The target is the bacterial growth inhibitor PemK.

Target sequence: MRRGDIILCALQGDYGKPRPAVVVQTDIVNETHESITLCPLTTHLIDASLFRISILPGKQSGLKQTSQVMVDKITSQKRVKLREKIGELTIDQLKKINAALRFWQDLN

Starting binder sequence: QKELEDEDGFTDEEYREIHREMMKMRRNYRRKKREREENGGEETEGDKEERRAYEEFEKVAKPFNRRYKRYLARKARQQ

This is the structural model for those sequences.
Amino acid sequence: MRRGDIILCALQGDYGKPRPAVVVQTDIVNETHESITLCPLTTHLIDASLFRISILPGKQSGLKQTSQVMVDKITSQKRVKLREKIGELTIDQLKKINAALRFWQDLN
Amino acid sequence: QKELEDEDGFTDEEYREIHREMMKMRRNYRRKKREREENGGEETEGDKEERRAYEEFEKVAKPFNRRYKRYLARKARQQ
């Protein structure tokens, strides 16, 4: 499991249904830490491109619909609640996520 | 006072892209609001959600605006 992977997981607020999410935790601890920091995806699109990053469906993303990464809903989930990897972000998409995180969280 | 200067975490490309997207978000929101007002319509629940997201964006943008101003000043000194 690597940063930028799109993984199905059960997240709060979805009544336990799996939802895609982007791994945003450092690779160093992704195999050993009890929890994984994630940004969930949604198919409910809004016009907020600085913290809702659009990802097109396709083979690379594993998505069936255009979705937005919700940087404003960053969360932590137990590793055991993660299911399969369905895809991954491109390098350019991950750079946009990184910039969105720095913007949203006021990081350097 | 320079010792309190943080390393800038955004590249030139990122500053330009974030600034461009901020302007796009402002234009789009203002256009949708104007169109609704010209048609005499009330805000739907979707409109309210977009308005709240836009308001949050403007609040979060304040720290970025300060960083962007410092970034422009640094670029000017390097010229």

All structures and changes in binding described here are computed, not measured.

## Trial 1: E7Y, A61P and R67P

By the model's reckoning, E7Y, A61P and R67P together are a loss for binding against the reference, the best design so far and at present the starting binder. Neither design settles into a reliable position on PemK, so contacts cannot explain the result. Binder Glu7 lies in a loop, but Ala61 and Arg67 are in helix 2, which prolines may distort because they lack a backbone NH for hydrogen bonding.

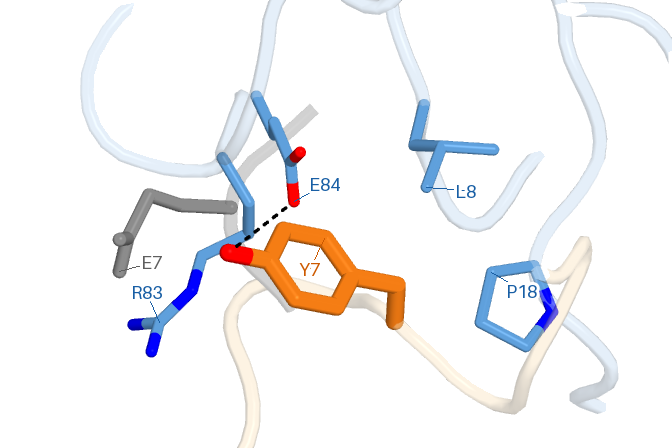
E7Y near target Leu8, Pro18, Arg83 and Glu84, with the old binder laid onto the new pose; the old side chain is gray, the new one orange and target residues blue. These views use one predicted model apiece and draw its polar contacts as dashes; a bond that most other predictions lack is treated as absent in the text.

## Trial 2: E49N and P63K

Compared with the reference, the binder carrying E49N and P63K shows essentially no change in predicted affinity. These substitutions remove a negative charge and replace a proline in helix 2, but the binder's placement remains uncertain. The reference stands.

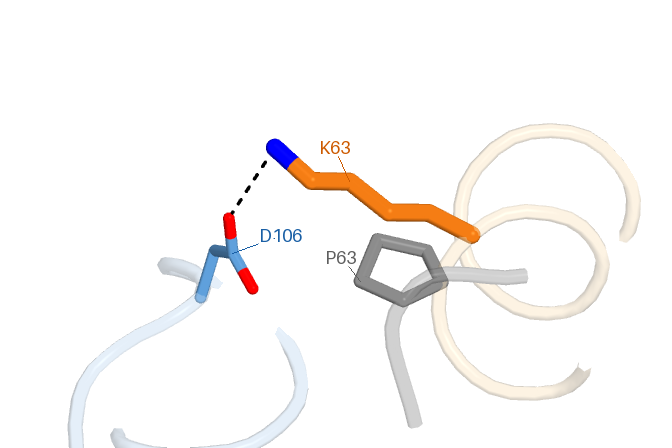
P63K beside target Asp106.

## Trial 3: G9S and E50K

The G9S/E50K form is predicted to grip the target less tightly. Serine restricts a flexible loop position, and lysine reverses a charge in helix 2. Without a dependable pose, neither can be singled out, and both are dropped.

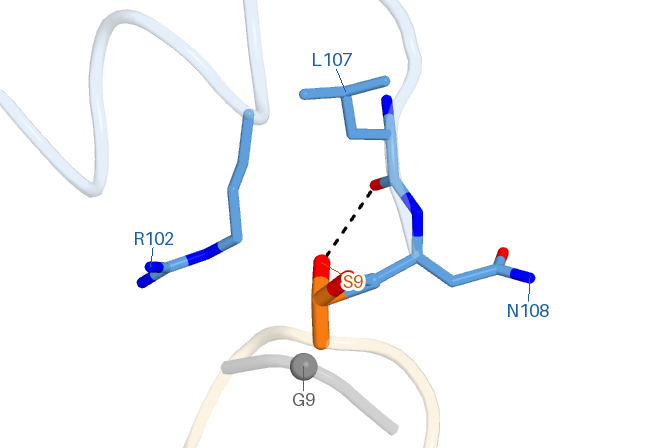
G9S with target Arg102, Leu107 and Asn108.

## Trial 4: M22F, P63F and R67I

Per the model, binding after M22F, P63F and R67I moves downward. The substitutions add an aromatic ring to each helix and remove a charge from helix 2. The extra hydrophobic surface yields no defined interface, and the reference stays.

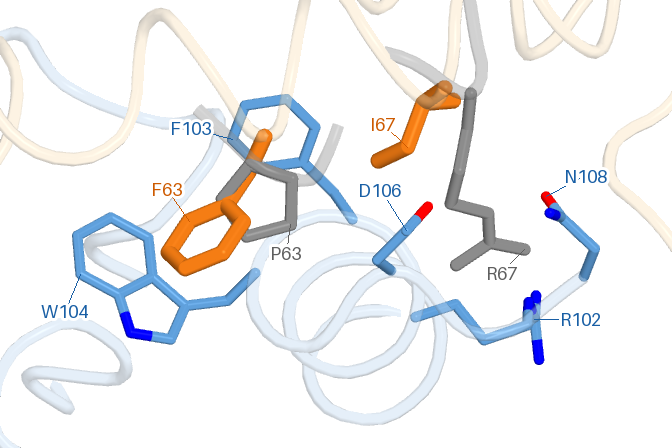
R67I and P63F near target Arg102, Phe103, Trp104, Asp106 and Asn108, with the old binder laid onto the new pose.

## Trial 5: E14M

E14M counts as a predicted loss for binding and is discarded. It replaces a carboxylate in helix 1 with a nonpolar side chain. Since it comes alone, the charge may matter here, although the pose is too uncertain to identify a partner.

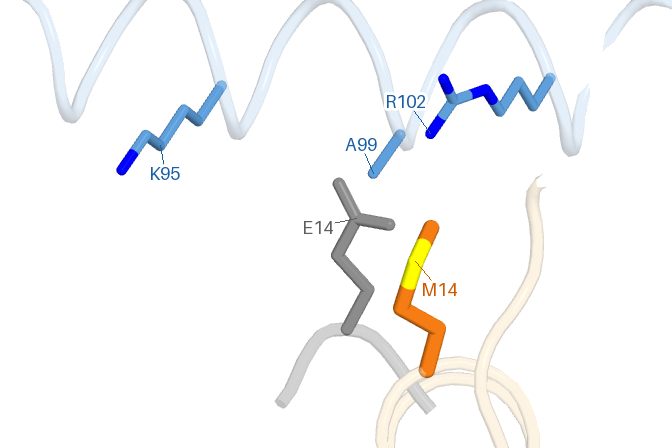
E14M with target Lys95, Ala99 and Arg102.

## Trial 6: M25Q and Q78A

Relative to the reference, the binder carrying M25Q and Q78A shows a loss of predicted affinity. Position 25 in helix 1 becomes polar, and position 78 at the end of helix 2 is shortened. There are no trustworthy contacts to explain the decline, and neither substitution is kept.

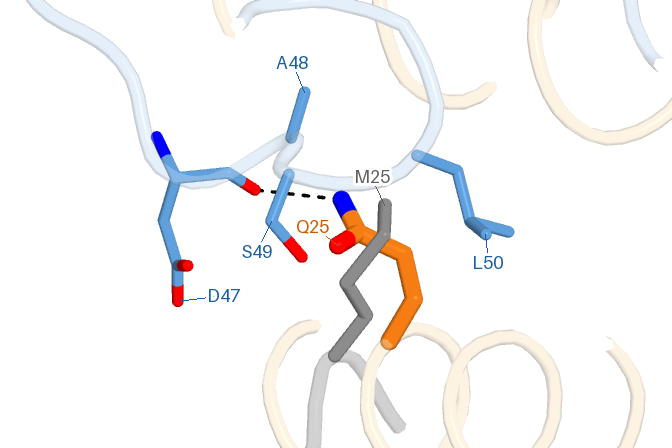
M25Q with target Asp47, Ala48, Ser49 and Leu50.

## Trial 7: E7S and E21F

The E7S/E21F form is expected to hold the target less tightly. It gives up acidic side chains for a small polar one in the loop and an aromatic ring in helix 1. Docking is still unresolved, so the cause is unclear. The reference is retained.

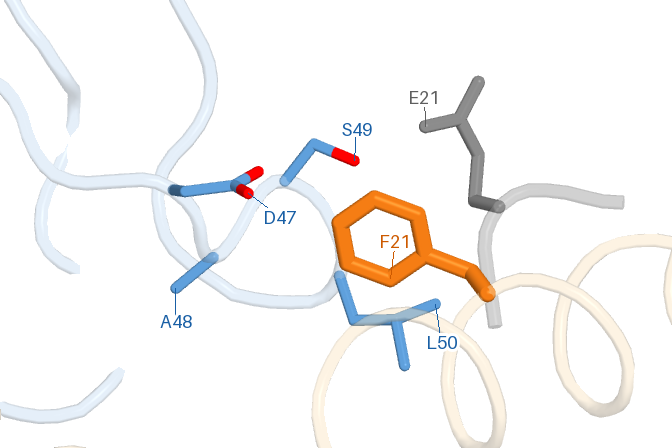
E21F with target Asp47, Ala48, Ser49 and Leu50.

## Trial 8: F57W and R67A

With F57W and R67A, modelled binding falls. In helix 2, one aromatic side chain grows and a long basic one shrinks to a methyl group. Either could be costly, but no reliable pose distinguishes them, and both are set aside.

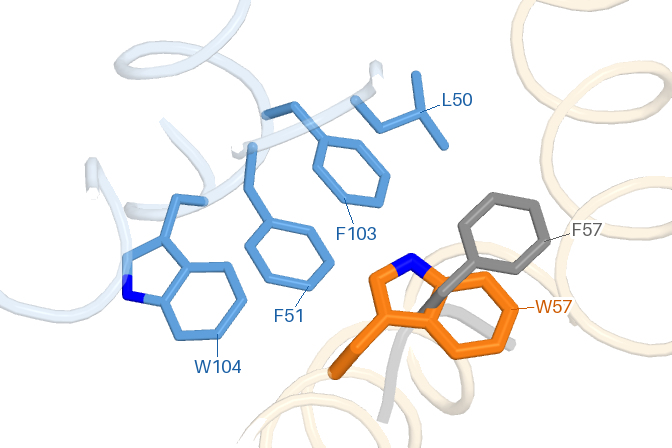
F57W with target Leu50, Phe51, Phe103 and Trp104.

## Trial 9: P63R and R67M

P63R and R67M together make little difference to predicted binding. In effect, they move a positive charge about one turn along helix 2 while removing its proline. The binder still lacks a settled position, and the reference is unchanged.

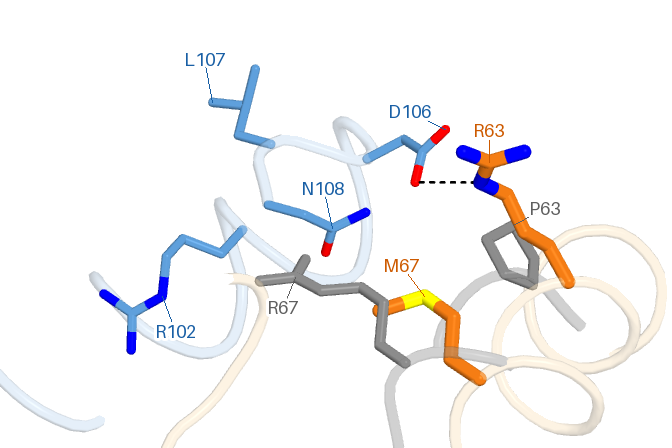
R67M and P63R with target Arg102, Asp106, Leu107 and Asn108.

## Trial 10: I18A and M22V

Against the reference, the binder carrying I18A and M22V shows lower computed affinity and is discarded. Both substitutions shrink hydrophobic side chains on one face of helix 1. This may leave less surface to bury, though no dependable contacts confirm it.

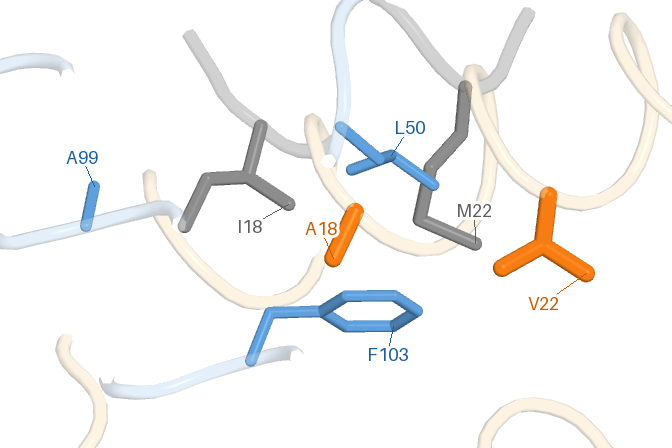
I18A and M22V with target Leu50, Ala99 and Phe103.

## Trial 11: F10Y and M25I

The F10Y/M25I form is predicted to grip the target more tightly and becomes the reference. A well-defined pose now appears. Binder Tyr10, in the loop, rests against target Arg102 and Asn108, while binder Ile25, in helix 1, packs against target Ala48 and Leu50.

Tyrosine keeps the aromatic ring and adds a hydroxyl suited to polar neighbours. Isoleucine is more compact and less flexible than methionine, which may suit a small nonpolar patch. Because they arrive together, neither can take the credit alone.

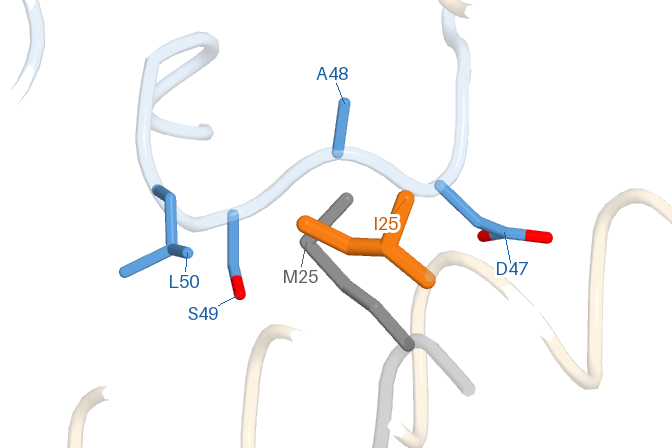
M25I with target Asp47, Ala48, Ser49 and Leu50.

## Trial 12: D8N

Per the model, binding after D8N drops sharply. In the reference, binder Asp8 only grazes target Arg102 and Asn108 from its loop, yet with asparagine the pose becomes unreliable. The two side chains are nearly the same size, so the loss may reflect a missing attraction to Arg102 or a change in loop shape. Asp8 stays.

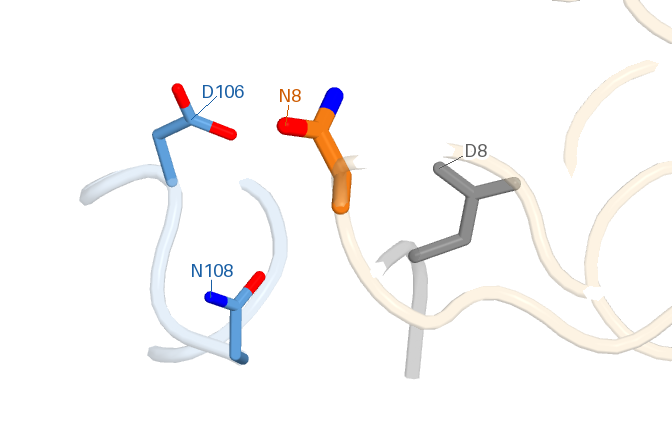
D8N with target Asp106 and Asn108.

## Trial 13: I25W

In the prediction, I25W is a large loss for binding. Binder Ile25 sits against target Ala48 and Leu50, whereas tryptophan leaves no well-defined interface. Both are hydrophobic, so the likely difficulty is fitting a broad, rigid indole into a space that suits isoleucine. Ile25 is retained.

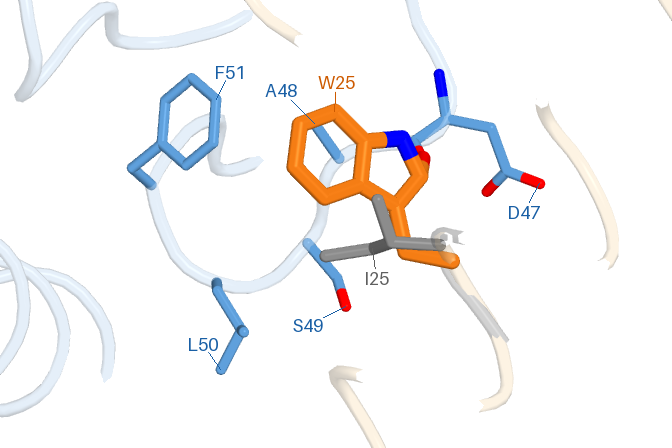
I25W with target Asp47, Ala48, Ser49, Leu50 and Phe51.

## Trial 14: D8N and G46D

Compared with the reference, the binder carrying D8N and G46D shows a loss of predicted affinity. The reference has Asp8 lightly touching target Arg102 and Asn108, and Gly46 of helix 2 making a backbone hydrogen bond with target His44. The variant has no secure pose. Since D8N is damaging alone, the result does not show that G46D is harmful. Neither is kept.

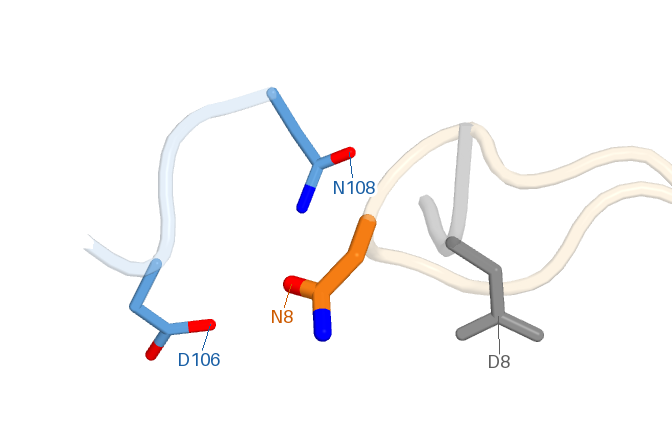
D8N, from the D8N/G46D variant, with target Asp106 and Asn108.

## Trial 15: M22L, K48R and E56D

The M22L/K48R/E56D form is predicted to hold the target more tightly and becomes the reference. In helix 1, binder Met22 packs against target Leu50, which the new Leu22 only brushes. In helix 2, neither Lys48 nor Arg48 makes a lasting target contact, and the shorter Asp56 lies against target Trp104 as Glu56 does.

Elsewhere, binder Phe57 gains packing against target Leu50, and binder Glu49 loses its contact with target His44. These conservative substitutions may let the helices settle differently around Leu50, but their contributions cannot be separated.

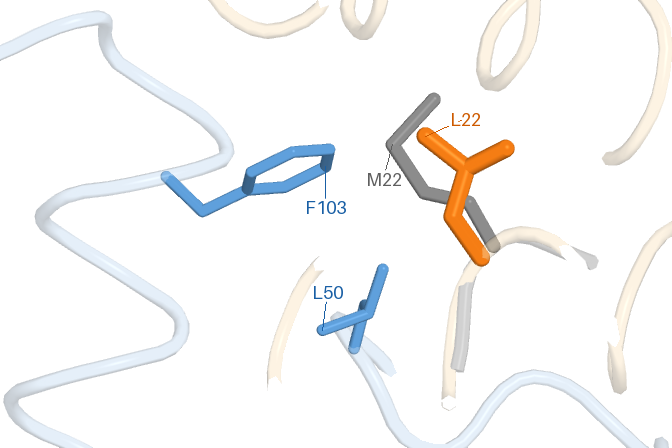
M22L with target Leu50 and Phe103.

## Trial 16: Y10F, I18R and A61L

After Y10F, I18R and A61L, modelled binding moves steeply downward, and all three are dropped. In the reference, binder Tyr10 packs against target Arg102 and Asn108, Ile18 of helix 1 against Leu50 and Phe103, and Ala61 of helix 2 just reaches Phe103. The variant cannot be placed reliably. A charge at position 18 is a plausible cause, given its hydrophobic partners, but the lost hydroxyl at 10 or added bulk at 61 could also contribute.

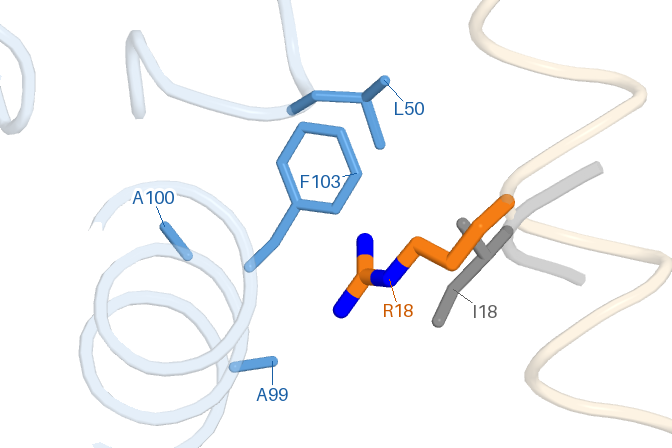
I18R with target Leu50, Ala99, Ala100 and Phe103.

## Trial 17: Y54M

As modelled, Y54M is a large gain for binding and enters the reference. Binder Tyr54, in helix 2, has no persistent target contact, whereas Met54 lightly touches target Ile46, Asp47 and Ala48. A slender, flexible side chain may fit beside this target loop more easily than a rigid ring, although such faint contacts do not fully explain the size of the gain.

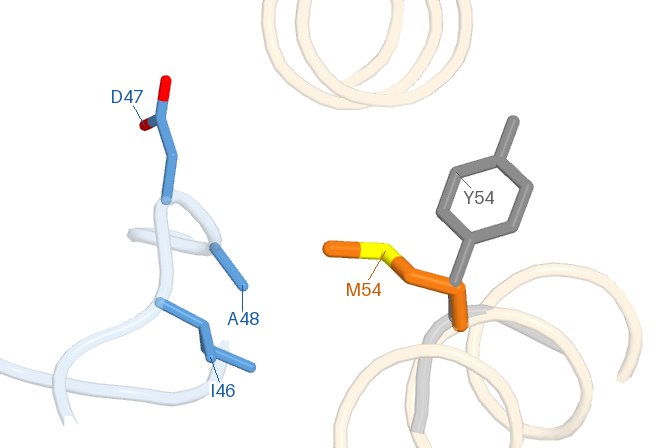
Y54M with target Ile46, Asp47 and Ala48.

## Trial 18: K24R

Relative to the reference, the binder carrying K24R shows a gain in predicted affinity, and the substitution is kept. Binder Lys24, in helix 1, has no stable partner on the target, but Arg24 forms a salt bridge with target Asp47. Both are positive, so the benefit probably comes from arginine's longer reach and its flat guanidinium group, which pairs well with a carboxylate.

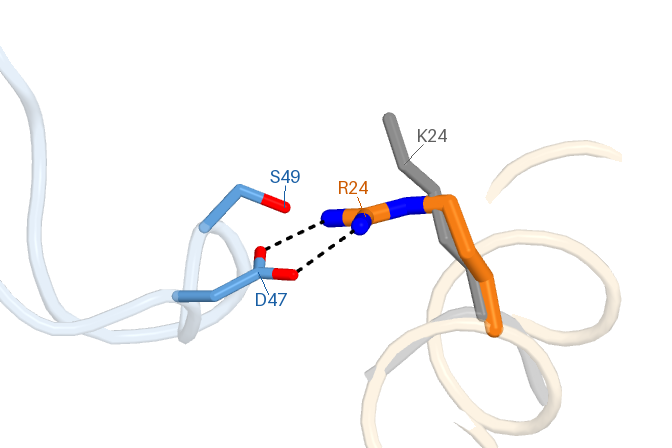
K24R with target Asp47 and Ser49.

## The final design

The best design overall carries F10Y, M22L, K24R, M25I, K48R, Y54M and E56D. It has a confidently modelled interface and is predicted to bind far better than the starting binder.

Final binder sequence: QKELEDEDGYTDEEYREIHRELMRIRRNYRRKKREREENGGEETEGDREERRAMEDFEKVAKPFNRRYKRYLARKARQQ

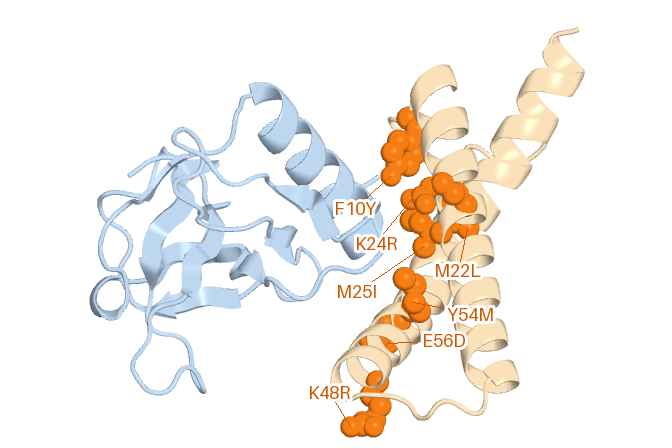
The final complex, with the target pale blue, the binder pale orange and side chains that differ from the start as orange spheres.

## What PemK wants from a binder

The predictions favor hydrophobic side chains over target Ala48, Leu50, Phe51, Phe103 and Trp104. From helix 1, binder Ile18 covers Leu50 and Phe103, Leu22 meets Phe103, and Ile25 covers Ala48 and Leu50. From helix 2, Ala53 meets Phe51, Phe57 spans Leu50, Phe51 and Phe103, Val60 covers Phe103 and Trp104, and Phe64 adds to the packing on Phe103. Near Ala48, moderate size is preferred: isoleucine over tryptophan at binder position 25, and methionine over tyrosine at 54.

Around this core, the predictions favor complementary polar groups. Target Asp47 takes a salt bridge from binder Arg24 and a hydrogen bond from Asn28, while target Ser49 hydrogen bonds with binder Glu21. Binder Glu14 pairs with target Arg102, which may explain the predicted cost of E14M. Binder Glu49 pairs with target Lys73, and binder Arg67 with target Asp106, although variants lacking either charge can match the poorly docked starting binder. The binder's loop is best served by an acidic Asp8, with the Gly9 backbone bonding to target Arg102 and Tyr10 hydrogen bonding to target Asn108.

The clearest things to avoid, on these predictions, are neutralizing binder Asp8 or Glu14 and placing a bulky ring at 25 or 54. New prolines in helix 2, and a charged or much smaller residue at 18, also look unfavorable, but that evidence comes only from combined substitutions.